# Design review: a minibinder against an HTH hxlR-type domain-containing protein

The target, a bacterial HTH hxlR-type domain-containing protein: MPETIVQAEVCDDECPIKKTAEVIEGRWTTLVIRELLPGKKRFSEIQRALTGISPKVLTVRLRLLERRQLVTRTVFATVPPMTEYELTPLGRRLETVLEAMAEFGRQLPSDVGH

The starting binder, 66 residues long: PLTSEDEAQDAFPIFYDMLEEGESIESVAERLKRLGGREFLEESKELFLEELPSEKVREIFELALQ

Backbone model:
Amino acid sequence: MPETIVQAEVCDDECPIKKTAEVIEGRWTTLVIRELLPGKKRFSEIQRALTGISPKVLTVRLRLLERRQLVTRTVFATVPPMTEYELTPLGRRLETVLEAMAEFGRQLPSDVGH
Amino acid sequence: PLTSEDEAQDAFPIFYDMLEEGESIESVAERLKRLGGREFLEESKELFLEELPSEKVREIFELALQ
Repeated sequence: MPETIVQAEVCDDECPIKKTAEVIEGRWTTLVIRELLPGKKRFSEIQRALTGISPKVLTVRLRLLERRQLVTRTVFATVPPMTEYELTPLGRRLETVLEAMAEFGRQLPSDVGH
Repeated sequence: PLTSEDEAQDAFPIFYDMLEEGESIESVAERLKRLGGREFLEESKELFLEELPSEKVREIFELALQ
């Protein structure tokens, strides 16, 4: 097991850790995923929950997650319209990744992440 | 229940898509008028210009509010 050749080589673009890191990188992406863990939400609900995120940044983050098949968007053609977002089954599997990140983060010194 | 500010926020991704698709000022203004009434448009103008400060966006709302 420790002698898996892939683990001894340079981590390139097909490296699973690198692929996951690119999905969750950025200040807001993991927080958006976490906000959707309880269930689907309207755009305004996500924006309000993530104090300080701009609508433009949130839109871009959600579109990226959508393109990566981690989130689905539903547009209801009401007047005015609503947009709702929900994690896909693949996106929901990120819950265990976020739990591991939180576990490690609780062990970090207070001055880390400033 | 949703406020006018919440309604403007919920519409923002749709508006952003219209701009990225390269729609004309007139086309976007017409579509905005179909998304809601005057209060929706006034709240959306404030929000969208704050987020996307440009003369194009200002002209879109000037047309929509005529």

The site combined the target's helical residues Phe43, Ser44, Pro55 and Lys56, its strand residue Thr83 and a loop carrying its Pro80 and Pro81. Target Arg42, Arg48, Arg63 and Arg73 added positive charge. Binder helix 1 made most of the starting contacts, supported by helices 2 and 3.

All structures and outcomes here were computed, with predictions rather than experiments deciding each comparison. Each mutant was built on and compared with the reference, the best design up to that point. Residues belong to the binder unless marked as the target's.

## Mutant 1

Against the reference, the mutant with Pro13→Ile, Phe40→Val and Glu51→Trp lost heavily on predicted affinity. Pro13 in helix 1 had rested on target Phe43, while Phe40 and Glu51 in helix 3 had met target Pro80 and Pro55, respectively. The mutant could not be placed reliably, leaving the cause unresolved.

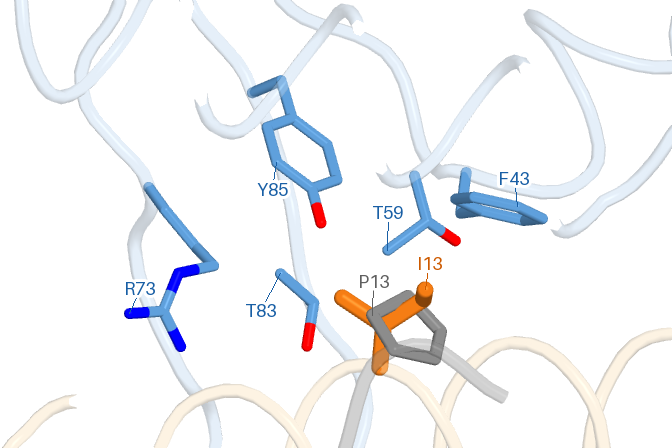
Pro13→Ile near target Phe43 and Thr83, with the old side chain gray, the new one orange and target residues blue. Here and below, any dashes link polar atoms that lie close in one sampled model; only those that persist from model to model count as bonds in the text.

## Mutant 2

Benchmarked against the reference, the Pro13→Met and Glu51→Met mutant ranked far lower for predicted binding. Again, no dependable arrangement emerged. The surface at target Phe43 may prefer proline's compact ring to a longer side chain, although position 51 had also changed both times.

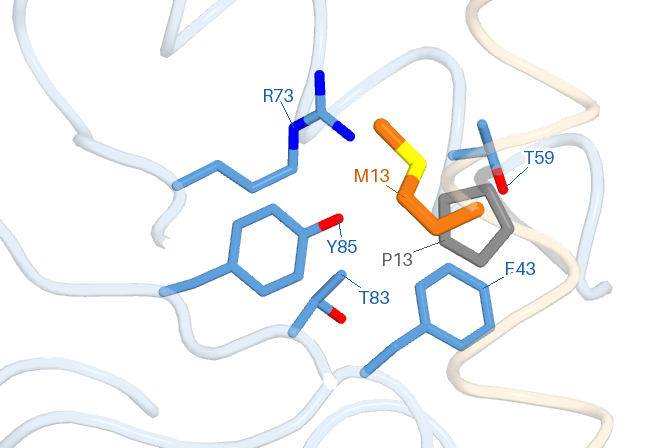
Pro13→Met near target Phe43, Thr83 and Tyr85.

## Mutant 3

Introducing Glu7→Gln and Leu35→Met increased the binder's predicted affinity. Position 7 in helix 1 shed its charge and stayed against target Pro80, while the more flexible methionine in helix 2 kept leucine's contact with target Pro81. Tyr16 lost its contact with target Lys56. These contacts did not explain the gain. Both mutations were carried forward in the new reference.

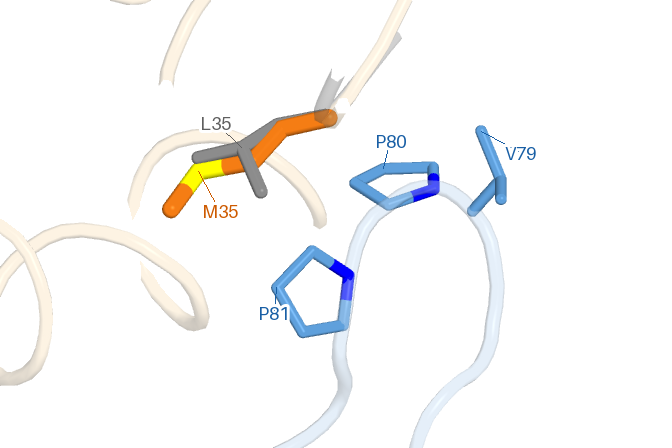
Leu35→Met beside target Val79, Pro80 and Pro81.

## Mutant 4

Glu30→Arg, Glu51→Gln and Leu52→Phe together appeared to have little effect on modelled binding, and the reference stood. Position 30 in helix 2 had no lasting contact in either form. Gln51 kept the hydrogen bond to the backbone of target Lys56 but lost the one to target Ser54. In the adjoining loop, Phe52 leaned on target Lys56 as leucine had.

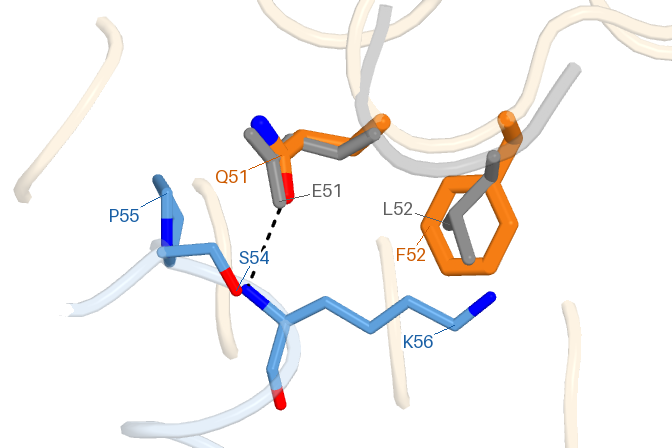
Glu51→Gln and Leu52→Phe beside target Ser54, Pro55 and Lys56.

## Mutant 5

Against the reference, the Gln9→Leu and Leu52→Phe mutant roughly tied on predicted affinity and was not retained. Leu9 in helix 1 kept glutamine's contacts with target Ser44 and Gln47 and also reached the target's nonpolar Phe43 and Pro55. Phe52 stayed on target Lys56, while Phe12 exchanged target Thr59 for target Phe43. The added hydrophobic contact brought no evident net benefit.

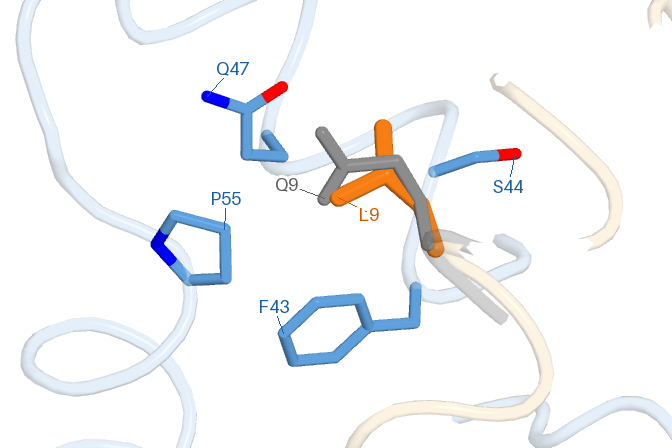
Gln9→Leu among target Phe43, Ser44, Gln47 and Pro55.

## Mutant 6

Compared with the reference, the Asp10→Glu and Leu52→Arg mutant ranked far lower for computed binding. Asp10 in helix 1 had formed a salt bridge with target Arg42 and hydrogen bonds to both the side chain and backbone of target Ser44, while its own backbone bonded to target Thr83. Glu10 kept the salt bridge but lost both bonds involving backbone, and Asp6 and Gln9 slipped off target Ser44. The extra methylene probably disturbed a close fit, though Arg52 also gave up the contact with the like-charged target Lys56.

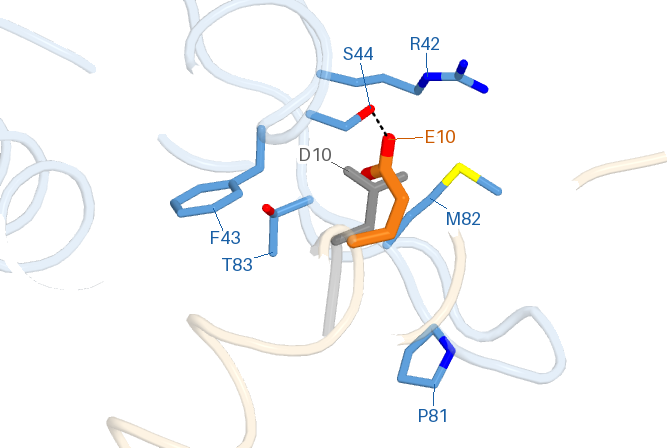
Asp10→Glu near target Arg42, Ser44 and Thr83.

## Mutant 7

Introducing Phe12→Tyr and Arg34→Met decreased predicted affinity. Phe12 in helix 1 had lain against target Pro55, Lys56 and Thr59, and tyrosine lost the last of these. Position 34 in helix 2 only grazed target Val79 either way, making the added hydroxyl the likelier cause.

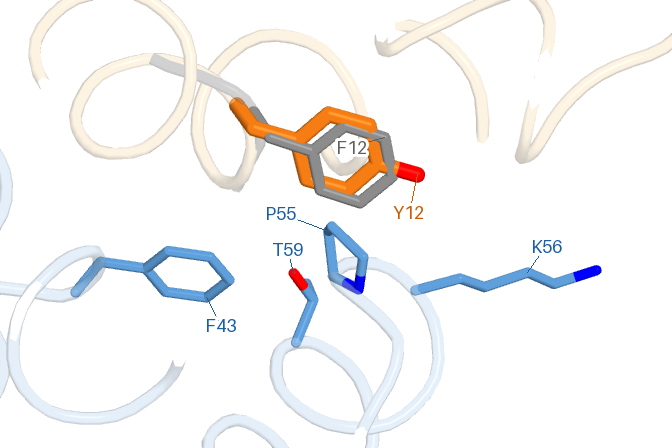
Phe12→Tyr beside target Pro55, Lys56 and Thr59.

## Mutant 8

Asp6→Tyr and Asp10→Thr appeared to impair modelled binding severely. These helix 1 aspartates had paired with target Arg48 and Arg42, respectively. Removing both charges plausibly cost those salt bridges, but there was no trustworthy complex to inspect.

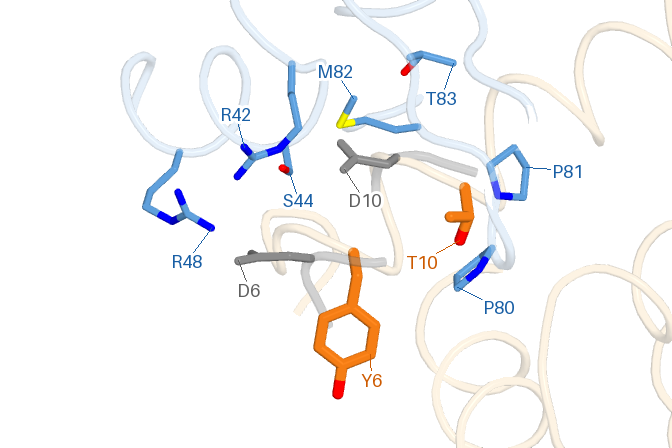
Asp10→Thr and Asp6→Tyr laid onto the earlier design's pose, near target Arg42, Ser44 and Arg48.

## Mutant 9

Against the reference, the Asp10→Tyr and Glu51→Gln mutant lost by a wide margin on predicted affinity. The bulky, neutral Tyr10 still hydrogen-bonded to target Ser44 but lacked the salt bridge to target Arg42 and both bonds involving backbone. Gln51 lost its bond to target Ser54, but that had been tolerated in mutant 4, pointing to position 10.

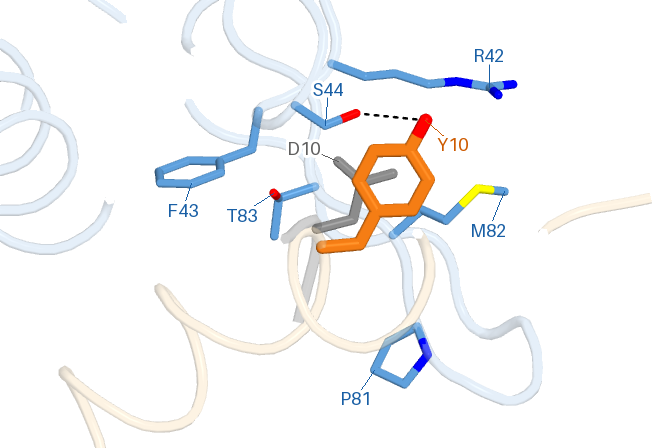
Asp10→Tyr near target Arg42, Ser44 and Met82.

## Mutant 10

Benchmarked against the reference, the mutant with Glu20→Asp, Met35→Glu and Leu52→Ala ranked about equally for predicted binding and was set aside. Asp20 in helix 1 turned a marginal contact with target Arg63 into a salt bridge, and Glu35 remained on target Pro81. The short Ala52 no longer reached target Lys56. Gains and losses may have cancelled.

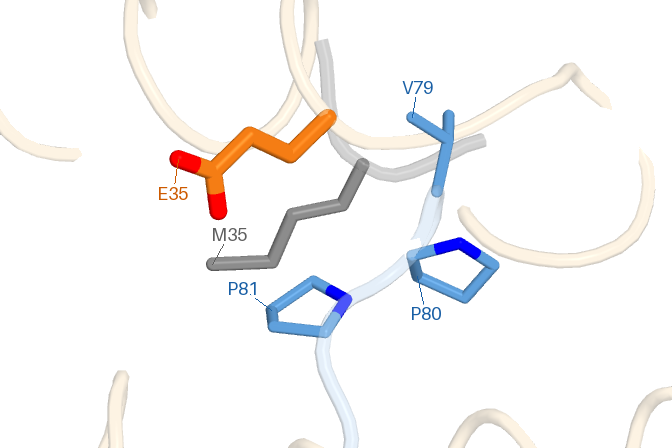
Met35→Glu beside target Val79, Pro80 and Pro81.

## Mutant 11

Introducing Pro13→Ile, Leu47→Phe and Glu51→Gln sharply decreased predicted affinity. Ile13 still met target Phe43 but traded target Thr83 for target Tyr85, and Gln9 left target Ser44 and Gln47. In helix 3, Phe47 settled onto target Pro55 and Gln51 lost its bond to target Ser54. The branched isoleucine may have shifted helix 1, consistent with the earlier Pro13 replacements.

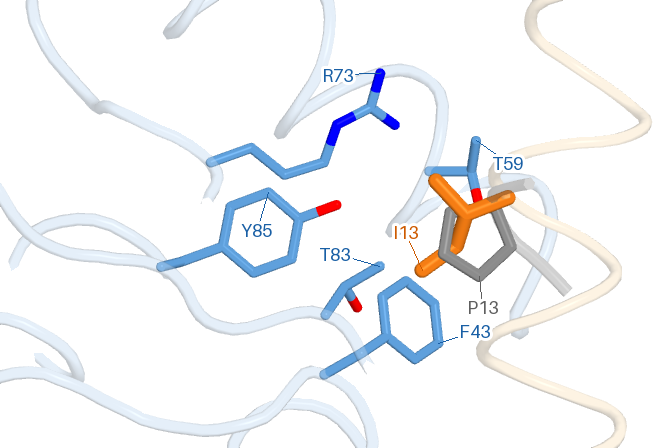
Pro13→Ile among target Phe43, Thr83 and Tyr85.

## Mutant 12

Asp10→Pro, Phe12→Leu and Asp17→Glu appeared to weaken modelled binding greatly, and the binder's placement became uncertain. Proline removed the carboxylate that had engaged target Arg42, leucine removed the ring lying on target Pro55, and glutamate lengthened a side chain that had bridged target Arg63 and Arg73. Any of these helix 1 changes could have contributed.

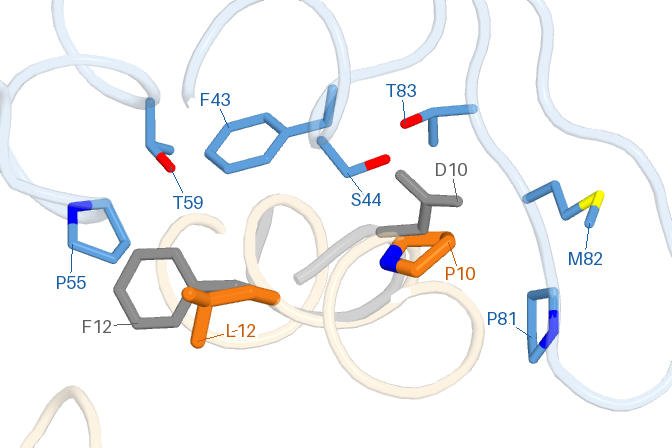
Asp10→Pro and Phe12→Leu near target Ser44, Pro55 and Thr59.

## Mutant 13

Against the reference, the mutant with Gln9→Leu, Arg31→Lys and Glu51→Gln won on predicted affinity and became the new reference. Leu9 again added target Phe43 and Pro55 to its contacts, and Gln51 held its bond to the backbone of target Lys56. Position 31 in helix 2 stayed off the interface. Elsewhere, Asp10 gained target Met82 and Ile14 gained target Val75. Better nonpolar packing was a plausible cause, but Leu9 and Gln51 had each appeared in a tie, so no single mutation could be credited.

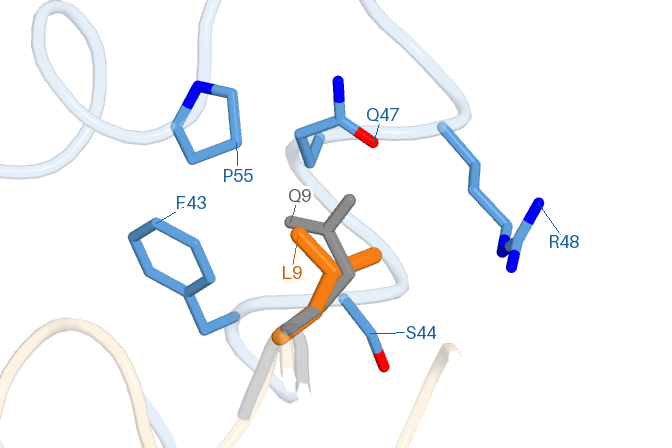
Gln9→Leu near target Phe43, Ser44, Gln47 and Pro55.

## Mutant 14

Set beside the new reference, the mutant with Asp10→Glu, Phe12→Ser and Phe40→His ranked far lower for computed binding. No reliable complex resulted. It probably suffered from lengthening the acid at target Arg42, from putting more polar side chains against target Pro55 and Pro80, or from both.

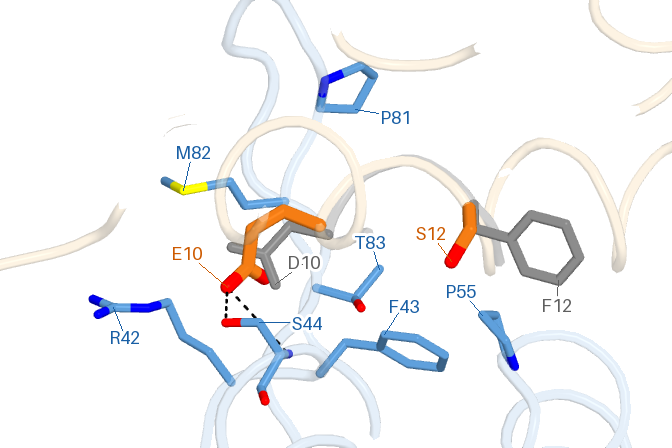
Asp10→Glu and Phe12→Ser near target Arg42, Ser44 and Pro55.

## Mutant 15

Introducing Ala11→Gly, Phe12→Ala and Asp17→Glu greatly decreased predicted affinity. Ala12 touched only target Phe43, abandoning target Pro55, Lys56 and Thr59. Glu17 kept the salt bridge to target Arg73, while Glu20 took over target Arg63. Gly11, like alanine, merely brushed target Pro81. Losing the aromatic ring seemed important, though glycine may also have loosened the helix.

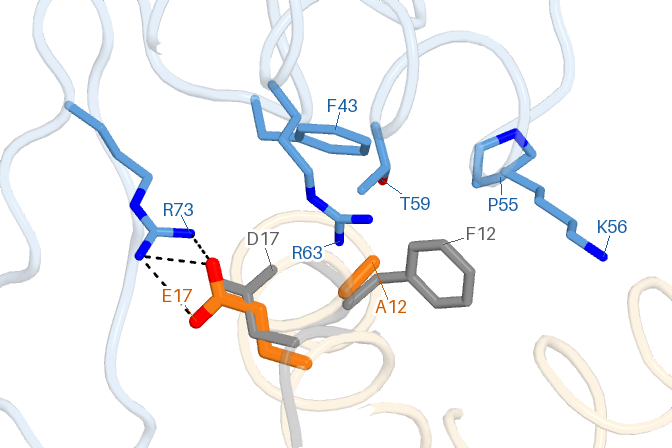
Phe12→Ala and Asp17→Glu near target Pro55, Thr59, Arg63 and Arg73.

## Mutant 16

Leu2→Asn and Tyr16→His appeared to leave modelled binding essentially unchanged, and neither was adopted. In the N-terminal loop, Asn2 replaced packing against target Arg42 with a hydrogen bond. In helix 1, the smaller His16 ring kept target Thr59 but lost target Arg63, suggesting that this contact was dispensable or compensated.

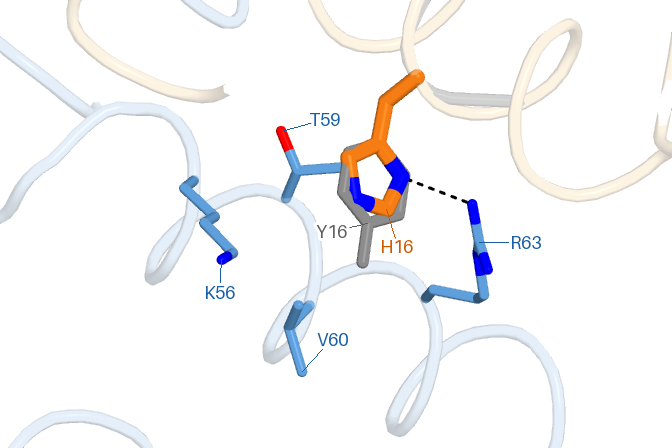
Tyr16→His beside target Thr59 and Arg63.

## Mutant 17

Against the reference, the mutant with Leu9→Tyr, Tyr16→Pro and Leu47→Val lost heavily on predicted affinity. Tyr9 no longer met target Phe43, and Pro16 scarcely reached target Thr59 and Arg63. Position 47 remained at the fringe of target Pro55. Besides the lost packing, a second proline may have distorted helix 1.

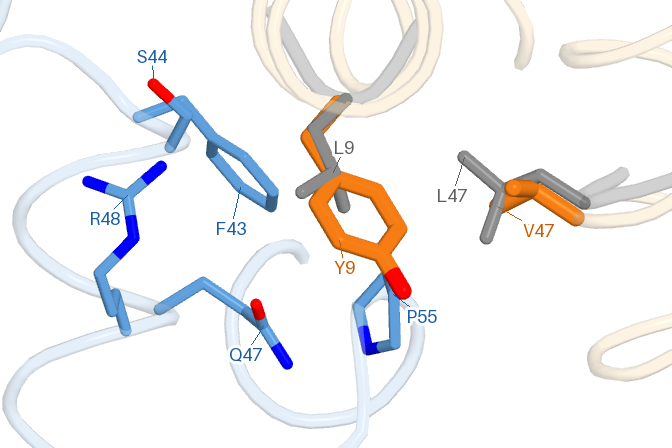
Leu9→Tyr and Leu47→Val near target Phe43, Gln47 and Pro55.

## Mutant 18

Benchmarked against the reference, the mutant with Met35→Gln, Gln51→Arg and Leu52→Lys ranked lower for predicted binding. Gln35 touched target Pro80 as well as Pro81, but Arg51 and Lys52 lost hold of target Pro55 and Lys56, including the backbone hydrogen bond. Repulsion between the new positive charges and that lysine was a reasonable explanation.

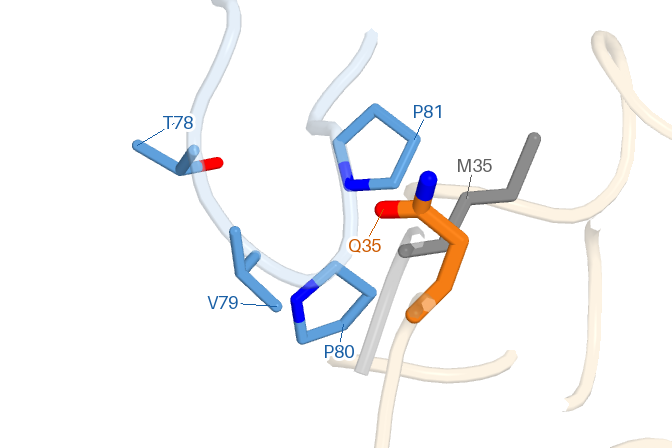
Met35→Gln beside target Pro80 and Pro81.

## The final design and what the target wants

The best design overall was mutant 13: PLTSEDQALDAFPIFYDMLEEGESIESVAEKLKRMGGREFLEESKELFLEQLPSEKVREIFELALQ

It carried Glu7→Gln, Gln9→Leu, Arg31→Lys, Leu35→Met and Glu51→Gln. It ranked far above the start for predicted binding, with a confidently modelled interface.

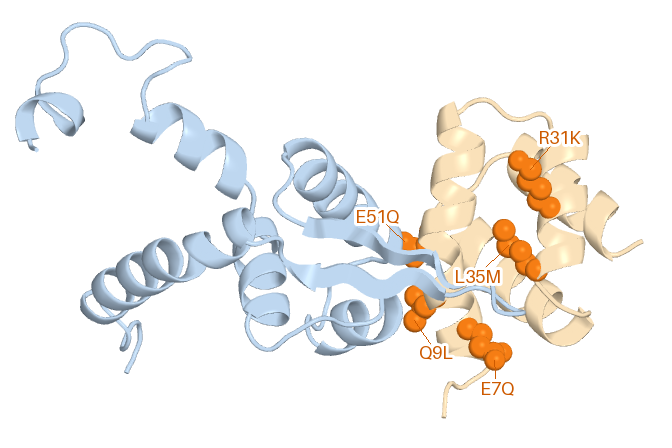
The final complex, with the target pale blue, the binder pale orange and side chains that differ from the start as orange spheres.

The predictions favored a helix 1 that offered acids to the target's arginines and nonpolar side chains to the surface between them. Asp10 fitted target Arg42, Ser44 and Thr83, the aromatic Phe12 covered target Pro55, Lys56 and Thr59, and the compact Pro13 sat on target Phe43. Every mutant that altered one of these three ranked lower, although none changed it alone. Glu5 and Asp6 paired with target Arg48, and Asp17 with target Arg63 and Arg73.

Around that core, the favored design placed Leu9 on target Phe43 and Pro55, set Ile14, Met35 and Phe40 against the target's Pro80–Pro81 loop, and bonded Gln51 to the backbone of target Lys56. Positions 2, 16, 35 and 52 accepted some variation. The predictions argued against lengthening or neutralizing Asp10, shrinking or hydroxylating Phe12, enlarging Pro13, putting proline at position 16, and bringing positive charge to positions 51 and 52.